Designing a minibinder against a CheC-like protein

The target is a CheC-like domain-containing protein from Colwellia, and the sequence used here may be just one domain of it. Its binding site is largely helical, with a run of acidic side chains beside a leucine-rich patch, bordered by loops and a short stretch of strand.

Target sequence: MPDKLTPLEIDALTEIFNIGIGRAARSLNQMVSQTVDLTIPEIEILPNNEAKQRLDFDTSMEISAVTQRFSGDFQGQALLMFSKDNGLQLVKLLLGNKIPIEDLSELEQDSLVEIGNVILNACFGTVINFLQASISIDMPEFIQGNLDQVFTYSSEYDWSLYIKVKFSLPSVDITGYISFIMDITSLEVFQESVRKFVYGITNAAHS

Starting minibinder, 67 residues: SDRQQIEMFRQLAARVQKYLAKNQGFPDSGETLARLEREFESGEVPPDDVIAQVRAVFFDLYRRIRQ

All structures and outcomes here come from computation, with no affinity measured.

The binder initially meets the target with two helices. On helix 1, R15, K18, Y19 and K22 face the target's acidic E106, D110 and E114. On helix 3, F58, F59 and Y62 cover the surface around target L95, L107 and S111, flanked by salt bridges from R55 and R66. Each variant is built on, and compared with, the best design so far, called the reference.

What does L12->Y + R55->G do to the starting design?

Prediction: Affinity is expected to decrease. In the reference, binder L12 rests against target E114, while R55 forms a salt bridge with that glutamate and touches V118. Glycine removes the charge and tends to loosen helices, and tyrosine adds bulk. Either could be responsible, as the variant cannot be placed reliably on the target.

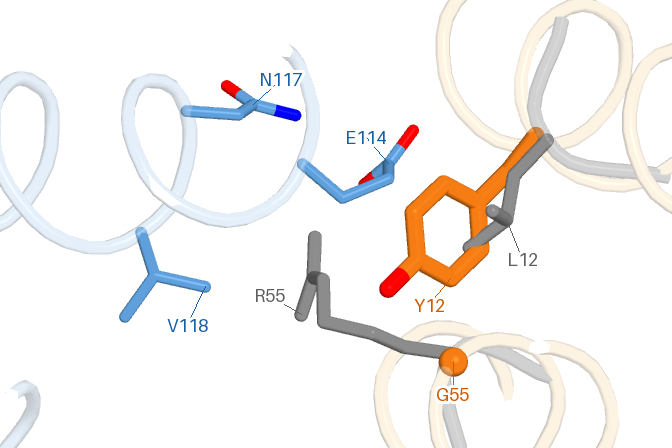
L12->Y + R55->G laid onto the earlier design's pose, with old side chains in gray, new ones in orange and target E114, N117 and V118 in blue. These views use one predicted model apiece and draw its polar contacts as dashes; only those that persist from model to model count as bonds in the text.

How does M8->F + L12->Y fare?

Prediction: The pair is predicted to destabilize the complex. Binder M8 only grazes target N121, one helical turn from where L12 meets E114. Two aromatic rings may crowd this face of helix 1, though no dependable bound structure emerges to confirm it.

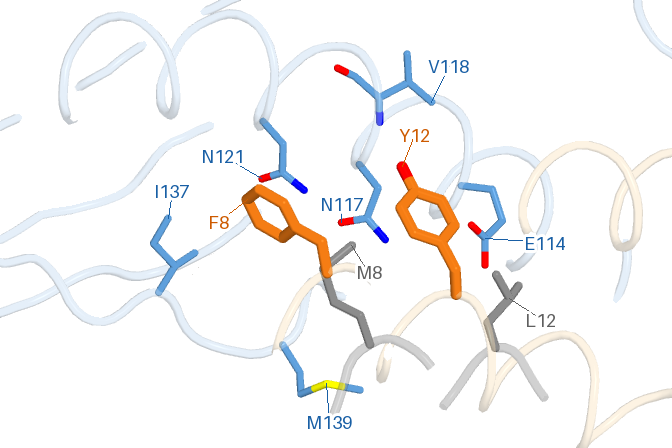
M8->F + L12->Y near target E114, N117, V118, N121, I137 and M139.

What about Y19->R + E37->R + F59->L?

Prediction: These replacements are predicted to diminish binding. Binder Y19 lies against target L107 and hydrogen bonds to D110 and the E106 backbone. F59 covers target M31, L94, S111 and E114, while E37, on helix 2, has no lasting contact. The variant's placement is uncertain, but giving up two interface rings plausibly costs more than added positive charge repays.

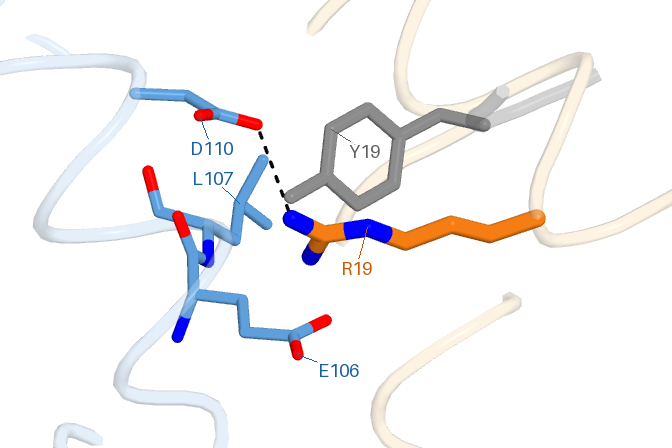
Y19->R beside target E106, L107 and D110.

What follows from R15->N + R55->S?

Prediction: Computed affinity falls. Both binder arginines pair with target E114, and R15 also pairs with D110. Asparagine and serine are shorter and neutral, so they cannot form those salt bridges, which may be why no clear binding mode remains.

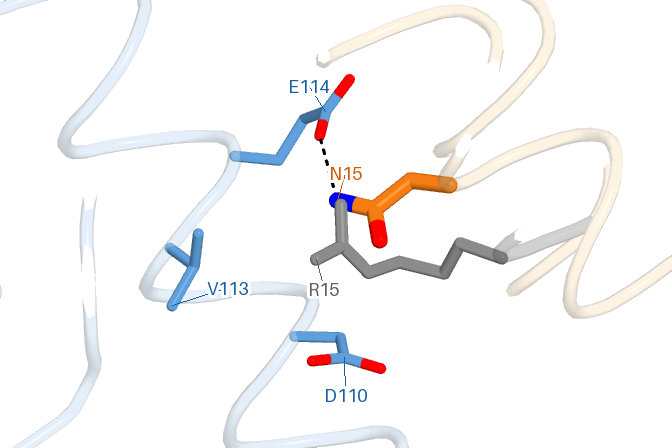
R15->N beside target D110, V113 and E114.

How does the complex respond to Y19->K + R63->E + Q67->N?

Prediction: The combination is predicted to be deleterious. The binder again loses the Y19 ring and its hydroxyl. R63, which leans on target L95, becomes an acid near an already acidic site, while Q67 only brushes target I99 to begin with. Without a trustworthy structure, the effects cannot be separated, and the starting design remains the reference.

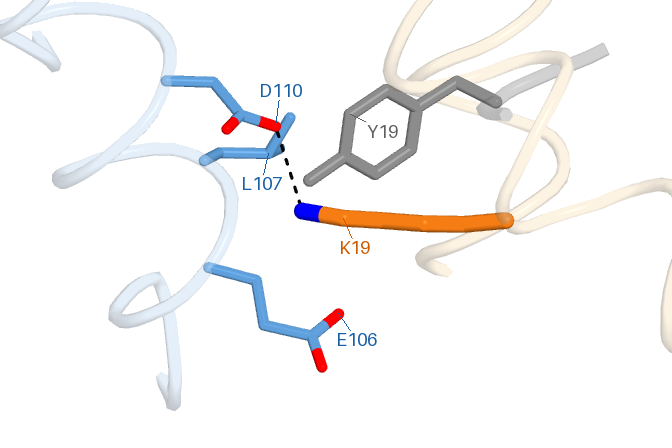
Y19->K beside target E106, L107 and D110.

What happens with E7->R + Y62->F?

Prediction: Modelled affinity increases, and this variant becomes the reference. Binder E7 hardly reaches target M139, whereas R7 lies against it and hydrogen bonds to the I137 backbone. F62 keeps the ring's contacts with target L95, L107, E108 and S111, but loses V91 and the hydrogen bond to E108. Binder R66 also leaves target I99. The new hold on the strand may outweigh these losses, although neither replacement is tested alone.

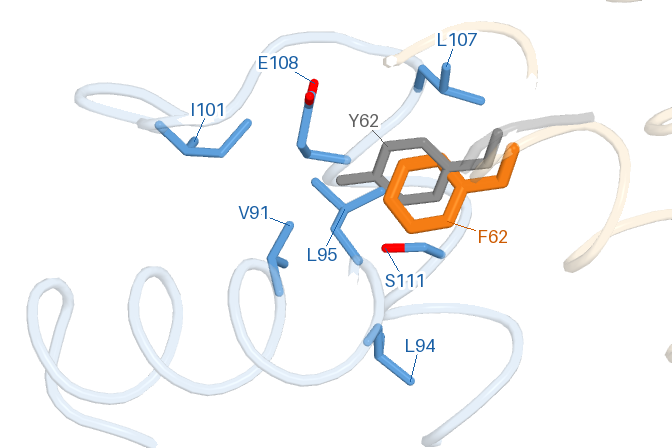
Y62->F among target V91, L94, L95, I101, L107, E108 and S111.

What does L12->V do on its own?

Prediction: A large decrease in affinity is expected. Binder L12 touches target E114, and with valine there the complex has no reliable arrangement. Valine is shorter, branches near the backbone and suits helices less well, so leucine probably supplies reach, helix stability or both.

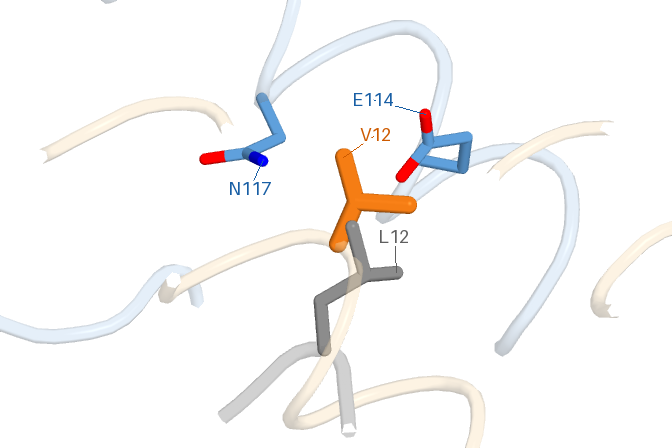
L12->V near target E114 and N117.

Where does R15->K + K22->R + E37->R lead?

Prediction: The set is predicted to boost binding, and all three replacements carry forward. Binder K15 keeps the salt bridge to target E114 and trades the one to D110 for a hydrogen bond to its backbone. R22 pairs with target E106 as lysine did, and R37 makes no steady contact. A more positive binder may suit this acidic site, but the contacts alone do not explain the gain.

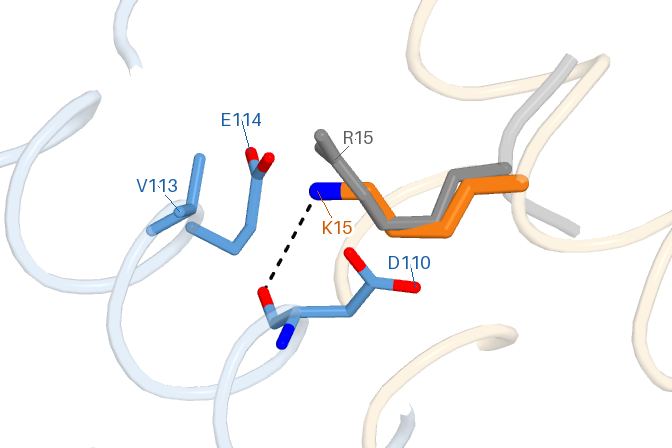
R15->K beside target D110, V113 and E114.

What is the effect of K15->Y?

Prediction: Tyrosine is predicted to stabilize the complex, and it joins the reference. Binder position 15 gives up its salt bridge to target E114 and its backbone hydrogen bond to D110, and instead lays a ring against D110 and V113. Binder Q4 also gains a hydrogen bond to target N121. Covering surface seems to matter more here than charge.

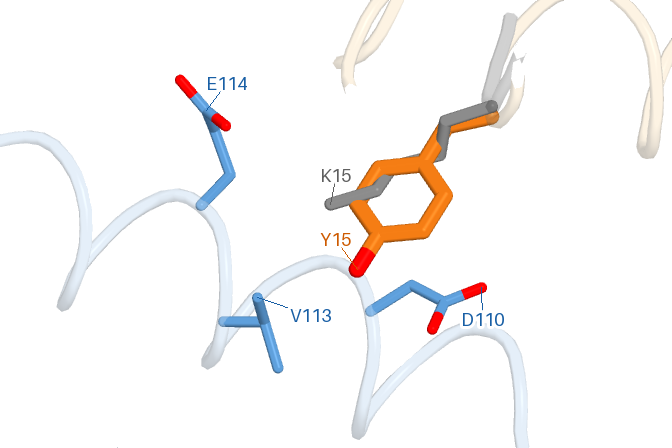
K15->Y beside target D110, V113 and E114.

How does M8->Q + F62->Y compare?

Prediction: This pair is predicted to be beneficial, giving a new reference. Binder position 8 shifts from target N117 and N121 to M139. The restored Y62 keeps the ring's packing and adds hydrogen bonds to target N97 and E108. Elsewhere, binder Q4 switches from target N121 to the I137 backbone, and F59 exchanges target L94 for L95 and I115. Tyrosine looks well suited to a greasy patch with a polar rim, but Q8 may share the credit.

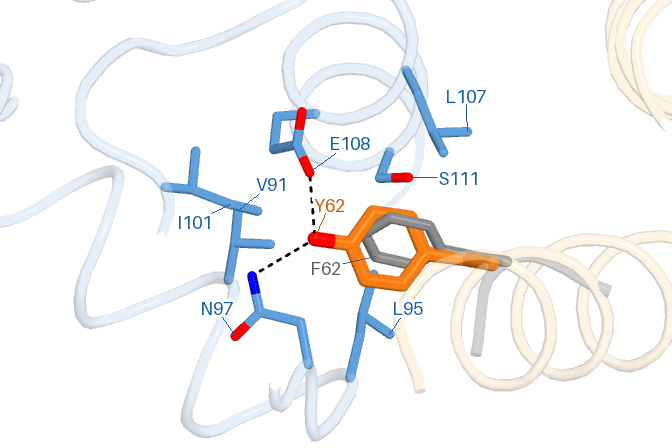
F62->Y among target V91, L95, N97, I101, L107, E108 and S111.

What comes of R55->K + F58->A?

Prediction: Computed affinity drops sharply. Binder R55 spans target E114 and V118, and F58 covers L107, D110 and S111. Lysine keeps the charge with less reach, while alanine removes a ring from the middle of the interface. The missing ring is a likely cause, but the two changes come together and yield no convincing bound structure.

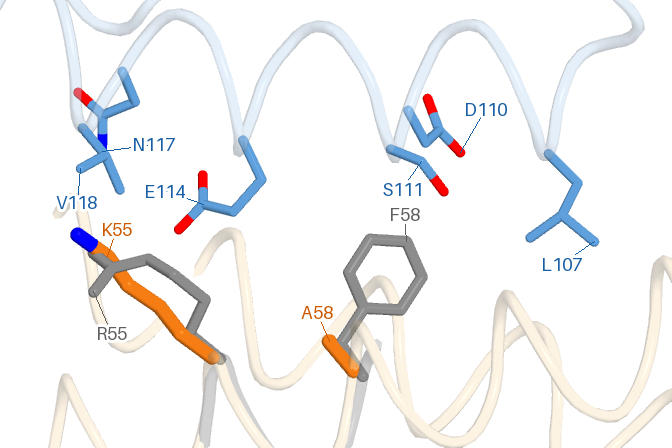
R55->K + F58->A laid onto the earlier design's pose, with target L107, D110, S111, E114, N117 and V118.

And F58->N + Y62->K + Q67->K?

Prediction: These are predicted to destabilize the complex severely. Binder N58 merely skims target E114, and K67 finds no steady partner. K62 touches target L107 and D110, without tyrosine's hydrogen bonds or its contacts with V91 and L95. Binder Q4, R7 and Q8 also lose contacts at target I137 and M139. Positive charge appears to be a poor substitute for the rings of helix 3.

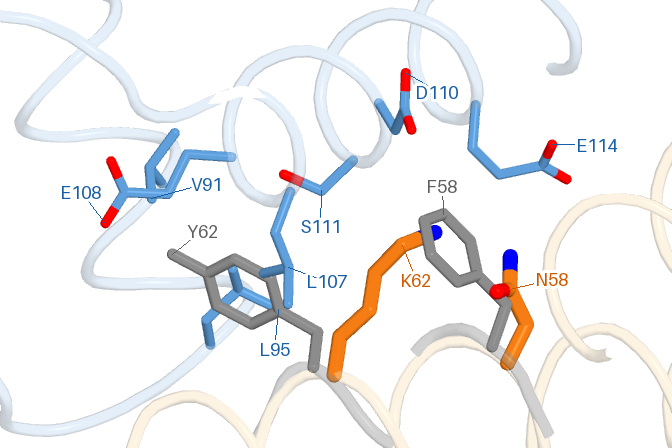
F58->N + Y62->K among target V91, L95, L107, E108, D110, S111 and E114.

What does L12->K + K18->R bring?

Prediction: Modelled affinity decreases greatly. Binder K12 adds a salt bridge to target E114, and R18 retains those to E106 and D110, while binder I65 slips off target L107. These contacts do not account for so large a loss, a reminder that an extra salt bridge guarantees nothing.

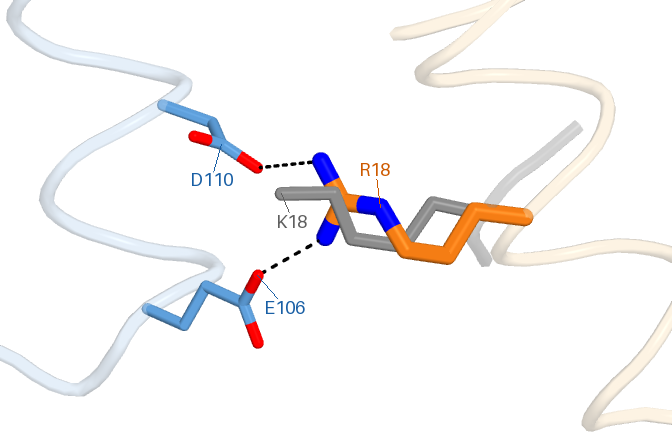
K18->R beside target E106 and D110.

What about K18->R alone?

Prediction: It is predicted to be strongly deleterious, so the previous loss need not come from K12. The salt bridges to target E106 and D110 persist. Farther away, binder Q4 loses its hydrogen bond to target I137, Q8 leaves M139, and F59 moves from L95 to L94 and S111. The larger arginine may nudge the whole binder, though the local contacts offer no explanation.

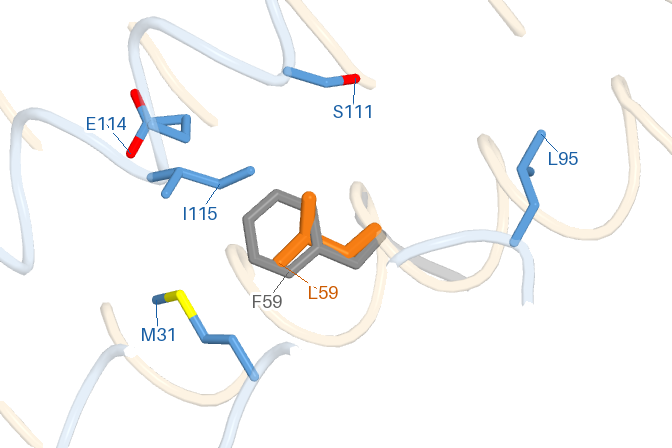
K18->R is replaced in this view by F59->L.



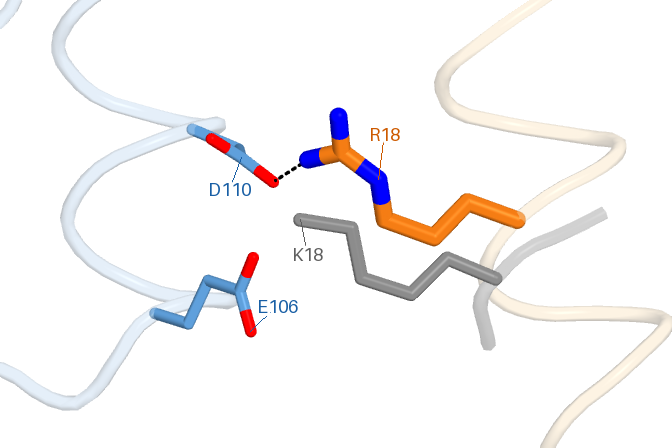
K18->R beside target E106 and D110.



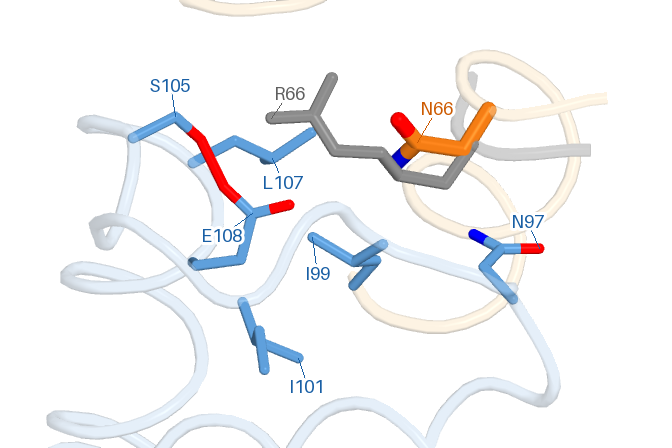
R66->N among target N97, I99, I101, S105, L107 and E108.

How does R7->Q + F59->L perform?

Prediction: The pair is predicted to diminish binding substantially. Binder Q7 still touches target M139, but L59 keeps none of phenylalanine's contacts with target L95, E114 and I115. Leucine seems too small to fill that space, although the lost charge at position 7 may contribute.

What changes with R66->N?

Prediction: Expected affinity falls steeply. Binder R66 lies along target N97, I101 and L107, hydrogen bonds to S105 and forms a salt bridge with E108, while its backbone bonds to that of K98. Short, neutral asparagine probably cannot sustain this network, and the variant has no reliable placement.

The best design overall is the reference reached with M8->Q + F62->Y. It differs from the start by E7->R + M8->Q + R15->Y + K22->R + E37->R, with a confidently modelled interface and much higher predicted affinity.

Final sequence: SDRQQIRQFRQLAAYVQKYLARNQGFPDSGETLARLRREFESGEVPPDDVIAQVRAVFFDLYRRIRQ

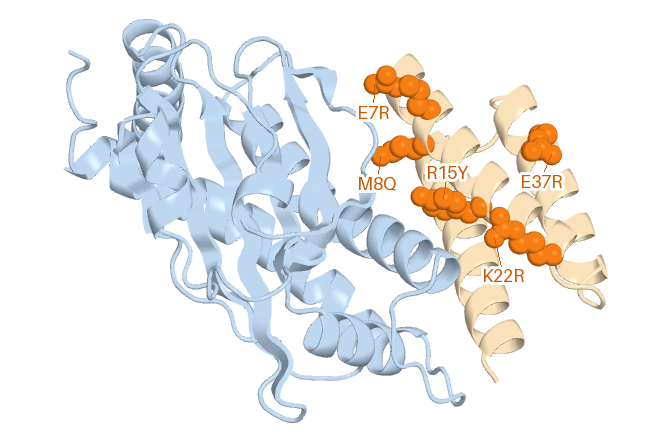
The final complex, with the target in pale blue, the binder in pale orange and side chains that differ from the start as orange spheres.

For this target, the predictions favor an aromatic center on binder helix 3, with F58, F59 and Y62 covering target L95, L107, S111 and I115, and arginines at 55 and 66 reaching E114 and E108. On helix 1 they favor leucine at 12, tyrosines at 15 and 19 against target D110, lysine specifically at 18, and a basic residue at 22 for target E106. Long polar side chains at binder positions 4, 7, 8 and 11 meet target I137 and M139. The predictions argue against trading the interface rings for small or charged residues, shortening L12 or R66, and assuming that lysine and arginine are interchangeable.